The target is the W2 domain of mouse eukaryotic translation initiation factor 5.

Target sequence: ERTVEERVNILFDFVKKKKEEGIIDSSDKEIVAEAERLDVKAMGPLVLTEVLFDEKIREQIKKYRRHFLRFCHNNKKAQRYLLHGLECVVAMHQAQLISKIPHILKEMYDADLLEEEVIISWSEKASKKYVSKELAKEIRVKAEPFIKWLKEAEEESSGG

Starting minibinder sequence: MSKKEFFEELKEQLEEIKEEAEAAGDDELAEEASFLIKGLKNGEYIRPVILLNERMGRDLDDD

Predicted complex (target, then binder):
């Protein structure tokens, strides 16, 4: 019997192989199917963030939207994993990304990868599960302009 | 404090797991921890994060 960790490792290797072979762009269905076969579908976004994202994340969100959407569509757990992956990507590229967090979150939201409820819940609690507590808190502080915008947009749209 | 290396923190925690596994005779876990420490040099951080949270009995999804 494979543990969750072992199954995620297999998924990780599968995705890395697709990227190394230069066929990642056409492999979105195969990647989600592998995650489903391994019974770790919700964790797909976490794996994808390590393999696909670096300091060019704003462009990469657009480029790989379909890959993430296959996991995140109507799946709040997968969306939470996407946000945790974002935390780790920021830790890897802090000098380039820490000031851009509101823009990155806006890009993910506009791509339909994150629901408002998930983003707000995430913003209300800094967790040390993925990055240091200090960095997790800083990330949420930097996100505040986007969180404020998101809450205000909901108030306006509720009238329409 | 905010500048503590992400990988250094992961490495320290993996080293603790390795020591505990060795003391308990859990060779598979000790070898896994050793492998993951080496993987950090290649920027492979997700597997360590998952292992650490699994050992704390936490769903990575929940706080």
């Amino acid at each position: 019997e494979r543990t969750v960790e072992e199954r995620v490792n297999i998924l990780f290797d599968f995705v890395k192989k697709k990227k190394e072979e230069g066929i990642i762009d056409s492999s979105d269905k195969e990647i989600v199917a592998e995650a489903e076969r391994l019974d770790v579908k919700a964790m797909g976004p976490l794996v994808l963030t390590e393999v696909l994202f670096d300091e060019k994340i704003r462009e990469q969100i657009k480029k790989y939207r379909r890959h993430f959407l296959r996991f995140c569509h109507n799946n709040k757990k997968a969306q939470r994993y996407l946000l945790h992956g974002l935390e780790c990507v920021v830790a890897m590229h802090q000098a380039q990304l820490i000031s851009k967090i509101p823009h990155i979150l806006k890009e993910m939201y506009d791509a339909d990868l994150l629901e408002e409820e998930v983003i707000i819940s995430w913003s209300e609690k800094a967790s040390k599960k993925y990055v240091s507590k200090e960095l997790a808190k800083e990330i949420r502080v930097k996100a505040e302009p986007f969180i404020k915008w998101l809450k205000e947009a909901e108030e306006e749209s509720s009238g329409g | 404090m905010s500048k503590k290396e992400f990988f250094e923190e992961l490495k320290e925690q993996l080293e603790e797991i390795k020591e505990e596994a060795e003391a308990a005779g859990d060779d598979e876990l000790a070898e896994e921890a050793s492998f993951l420490i080496k993987g950090l040099k290649n920027g492979e951080y997700i597997r360590p994060v998952i292992l650490l949270n699994e050992r704390m009995g936490r769903d990575l999804d929940d706080d």

Every structure and outcome here is a computed prediction, not a laboratory measurement.

The binder's Glu32, in helix 2, sits near the target's Glu5, which is also negatively charged. Does binding go up, down or stay flat after the swap E32M?

Prediction: Flat. Methionine removes the like-charge pairing but finds no lasting contact with the target, suggesting that the repulsion costs little. The starting design remains the running best.

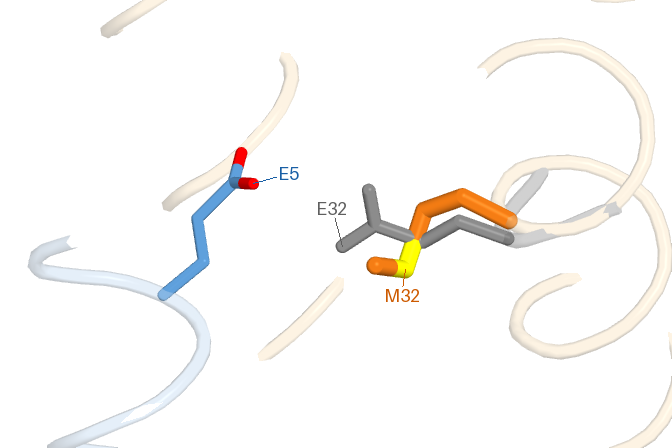
E32M beside the target's Glu5, with the old side chain in gray, the new one in orange and the target in blue. The close-ups each come from a single predicted structure, whose polar contacts are dashed; some don't hold up in repeat predictions, and the text doesn't count them.

Phe35, also in the binder's helix 2, has no steady partner on the target. How does F35K change affinity?

Prediction: Probably raises it, by a large margin. Lys35 makes no steady target contact either, so its own contacts do not explain the gain. In the binder's tail, Asp61 gains hydrogen bonds to the target's His84 and Lys129 while leaving its Lys77, and binder Asp62 settles against that same histidine. The benefit may be indirect. F35K is carried forward.

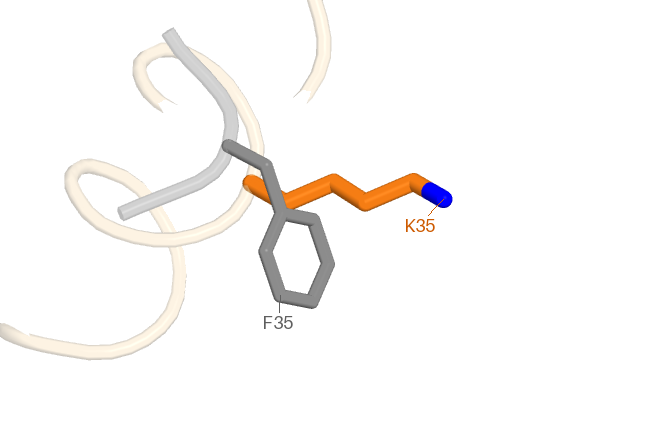
F35K, with no target residue near enough to be drawn.

Leu60, in the binder's tail loop, rests against the target's Tyr81 and makes a backbone hydrogen bond to target Tyr130. Relative to the running best, is the L60K variant a tighter or a looser binder?

Prediction: Much looser. Lys60 loses both contacts and only grazes the target's Lys129. Leucine likely anchors the tail on an aromatic surface, a job that lysine does poorly in a region already rich in positive charge. Leu60 stays.

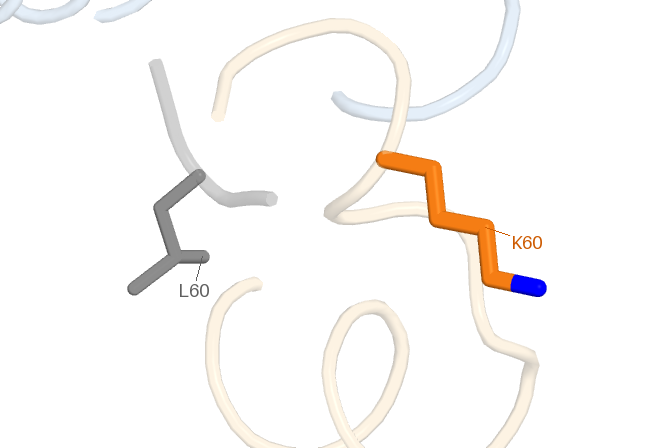
L60K, with the old binder overlaid on the new pose and no target residue close enough to show.

In helix 1, the binder's Phe7 lies against the target's Met92. Is binding up, down or flat after F7K?

Prediction: Flat. Lys7 still leans on that methionine. The hydrocarbon stretch of lysine can probably stand in for the ring, so this contact does not seem to need an aromatic residue. The swap is not kept.

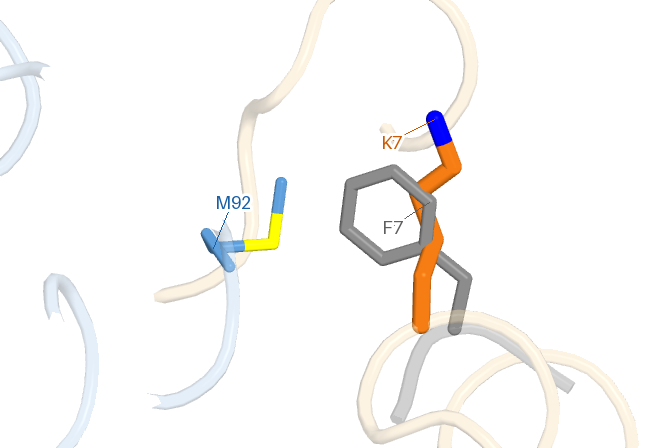
F7K next to the target's Met92.

The binder's Glu54, in helix 3, is another acid close to the target's Glu5. What does E54F do to affinity?

Prediction: Probably leaves it unchanged. Phe54 sheds the charge and lies against the target's Val4 and Glu5, while binder Ile50 loses touch with that glutamate. The new packing may be too peripheral to matter, or losses elsewhere may offset it. The running best stands.

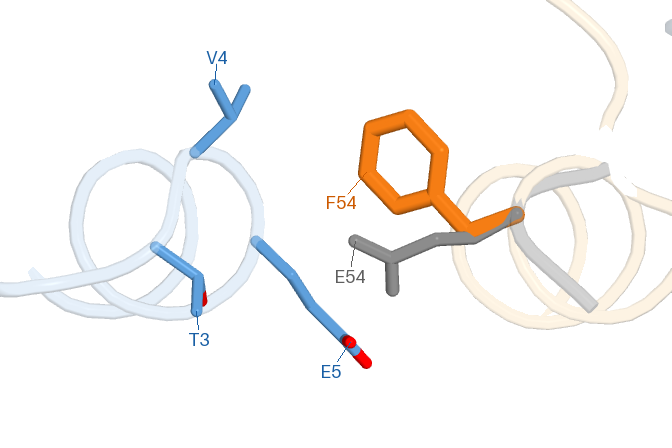
E54F with the target's Thr3, Val4 and Glu5.

Tyr45, in the binder's helix 3, nestles against the target's Glu50, Cys88 and Met92 and makes a backbone hydrogen bond to the glutamate. Does the Y45K variant bind more tightly or more loosely than the running best?

Prediction: Far more loosely. The binder can no longer be placed reliably on the target, so there are no new contacts to read. Although lysine could in principle pair with the glutamate, the cysteine and methionine probably need a broad ring to cover them. Tyr45 is retained.

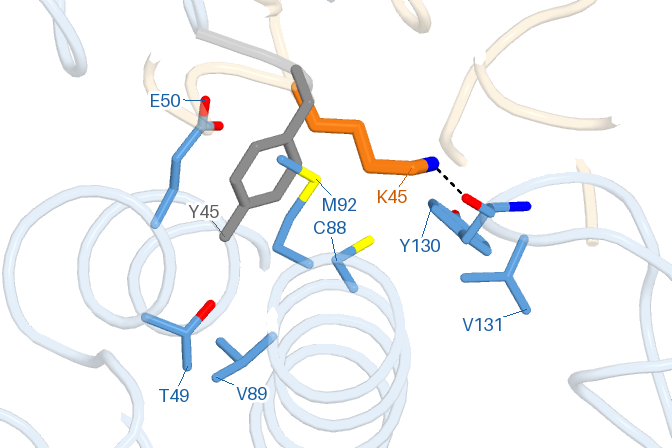
Y45K among the target's Thr49, Glu50, Cys88, Val89, Met92, Tyr130 and Val131.

In the loop just before helix 3, the binder's Glu44 forms a salt bridge with the target's Lys16. Up, down or flat: where does binding go after E44Q?

Prediction: Down. Gln44 merely brushes the target's Lys16 and Glu50. Glutamine has nearly the shape of glutamate but no charge, which points to the lost salt bridge as the cause. The swap is dropped.

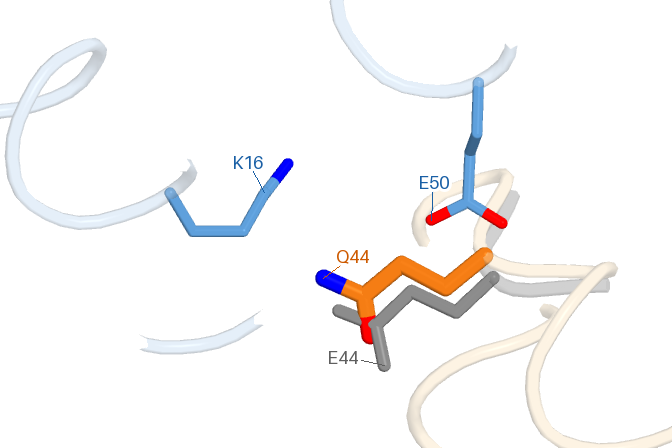
E44Q with the target's Lys16 and Glu50.

The binder's Glu54 still faces the like charge of target Glu5. How does E54N affect affinity?

Prediction: Probably leaves it about the same. Asn54 turns the repulsion into a hydrogen bond with that glutamate. Since neither an aromatic ring nor a small amide makes a difference, this position seems to contribute little. Glu54 remains.

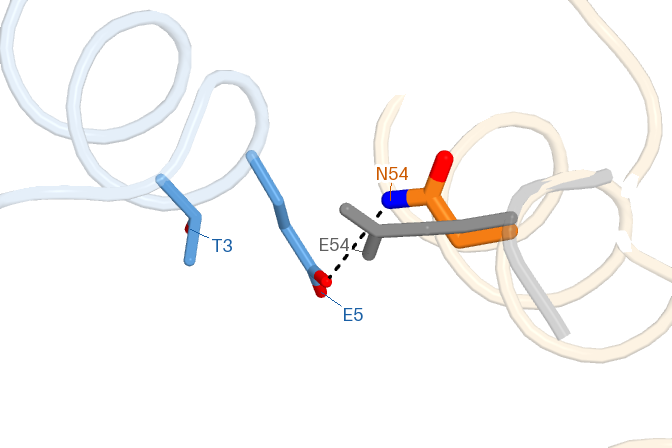
E54N near the target's Thr3 and Glu5.

Asp61, in the binder's tail, has several target partners: a salt bridge with Arg80, packing against Arg80 and Tyr81, a hydrogen bond to His84 and a backbone hydrogen bond to Lys129. Compared with the running best, is the D61Q variant tighter or looser?

Prediction: Looser. Gln61 touches the target's Lys77 and Tyr81 and hydrogen-bonds to the tyrosine, but the salt bridge and both earlier hydrogen bonds are gone. A short acid apparently suits this basic patch better than a longer, neutral amide. The binder keeps Asp61.

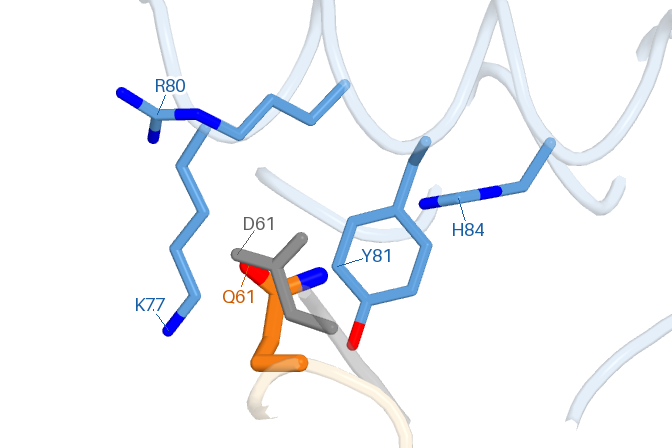
D61Q with the target's Lys77, Arg80, Tyr81 and His84.

The binder's Ile46, in helix 3, fits among the target's Phe12, Leu46, Glu50 and Cys88, with a backbone hydrogen bond to the glutamate. Does I46H send binding up, send it down or leave it flat?

Prediction: Flat. The pose shifts. His46 leaves target Cys88, keeps the other partners, reaches target Val8 and Asn9, and adds hydrogen bonds to target Asn9 and Glu50. Meanwhile, binder Glu44 loses its salt bridge and binder Tyr45 comes off target Met92. Gains and losses plausibly cancel, and the swap is not adopted.

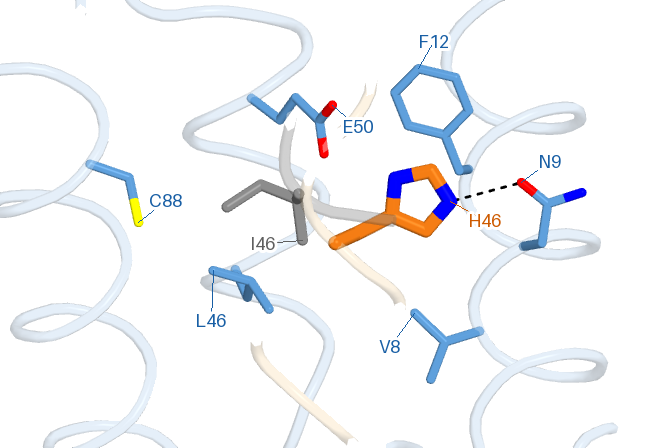
I46H among the target's Val8, Asn9, Phe12, Leu46, Glu50 and Cys88.

This trial also starts from binder Ile46, lodged against the target's Phe12, Leu46, Glu50 and Cys88. How does I46Y change affinity?

Prediction: Probably lowers it sharply. No trustworthy bound arrangement emerges. The site accepts isoleucine and, with a shift, histidine, so the likely problem is the greater bulk of tyrosine more than its polarity. Ile46 stays in the binder.

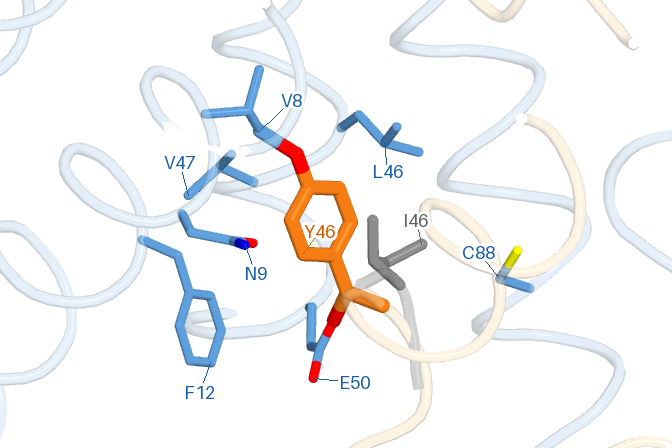
I46Y with the target's Val8, Asn9, Phe12, Leu46, Val47, Glu50 and Cys88.

Phe6, in the binder's helix 1, contacts the target's Cys88, Ala91, Met92 and Val131. Is the F6Y variant a tighter or a looser binder than the running best?

Prediction: Slightly tighter. Tyr6 gives up the cysteine, holds the other three contacts and hydrogen-bonds to the backbone of target Tyr130. The hydroxyl probably adds a polar anchor while the ring preserves most of the packing. F6Y joins F35K in the running best.

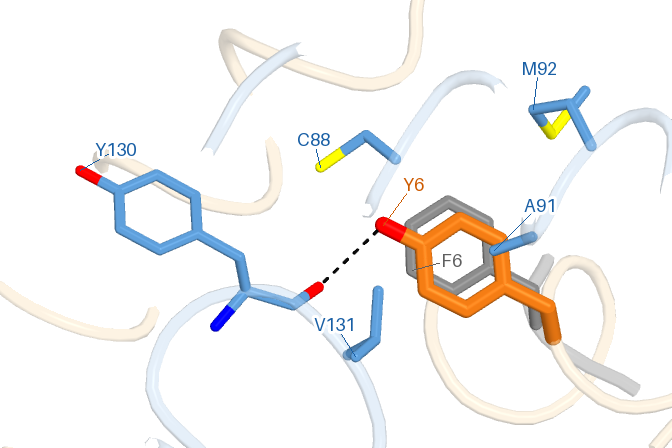
F6Y with the target's Cys88, Ala91, Met92, Tyr130 and Val131.

At the tip of the binder's tail, Asp63 makes only glancing contact with the target's Arg80 and Lys125. After D63E, is binding up, down or flat?

Prediction: Up a little. Glu63 now rests against the arginine. One extra methylene group likely lets the acid reach this basic patch more comfortably, although no salt bridge appears. D63E is carried forward too.

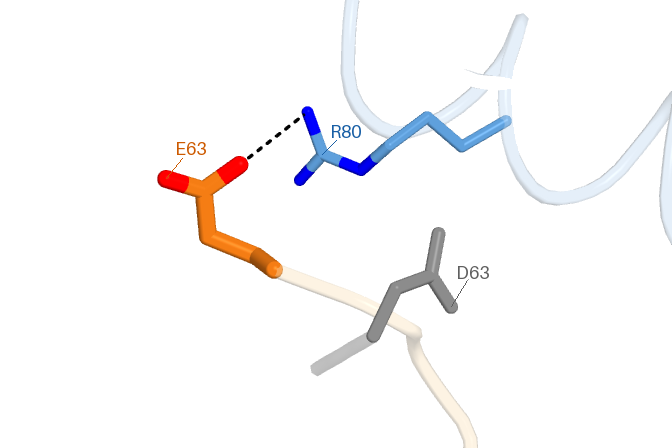
D63E beside the target's Arg80, with the old binder overlaid on the new pose.

Lys38, in the binder's helix 2, makes no persistent contact with the target. What happens to affinity with the charge reversal K38E?

Prediction: Probably no change. Glu38 finds no steady partner either, so the charge here presumably matters little to the interface. The swap is set aside.

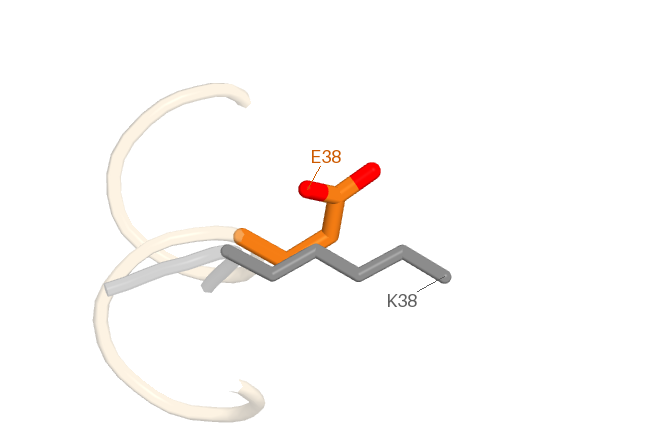
K38E, with no target residue within drawing range.

The best design overall is F35K/F6Y/D63E. It is predicted to bind far better than the starting design, though confidence in its modelled interface is only moderate.

Final sequence: MSKKEYFEELKEQLEEIKEEAEAAGDDELAEEASKLIKGLKNGEYIRPVILLNERMGRDLDDE

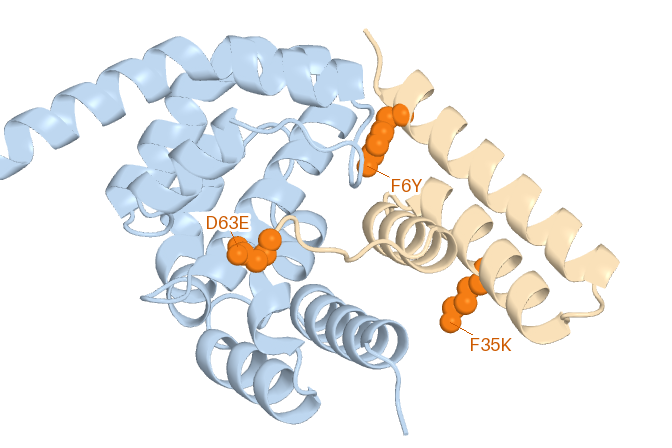
The whole final complex, with the target in pale blue, the binder in pale orange and the side chains changed by F35K/F6Y/D63E as orange spheres.

For this target, the predictions favor a snug, largely hydrophobic core. The binder's Tyr45 covers target Cys88 and Met92, and binder Ile46 fills a site beside target Phe12 and Leu46 that tolerates histidine. At binder position 6, tyrosine has a slight edge over phenylalanine, probably because it both packs and hydrogen-bonds. In the tail, binder Leu60 supplies a nonpolar contact with target Tyr81.

Around that core, they favor acids facing the target's basic residues: binder Glu44 at target Lys16, and binder Asp61 and, more modestly, Glu63 at target Arg80. They also strongly prefer lysine to phenylalanine at binder position 35, for reasons the contacts leave unclear.

They argue against lysine at binder positions 45 and 60, a ring as large as tyrosine at 46, and neutral glutamine at 44 or 61. The swaps tried at binder positions 7, 32, 38 and 54 leave predicted binding about where it is, even when they remove a like-charge pairing or add a contact.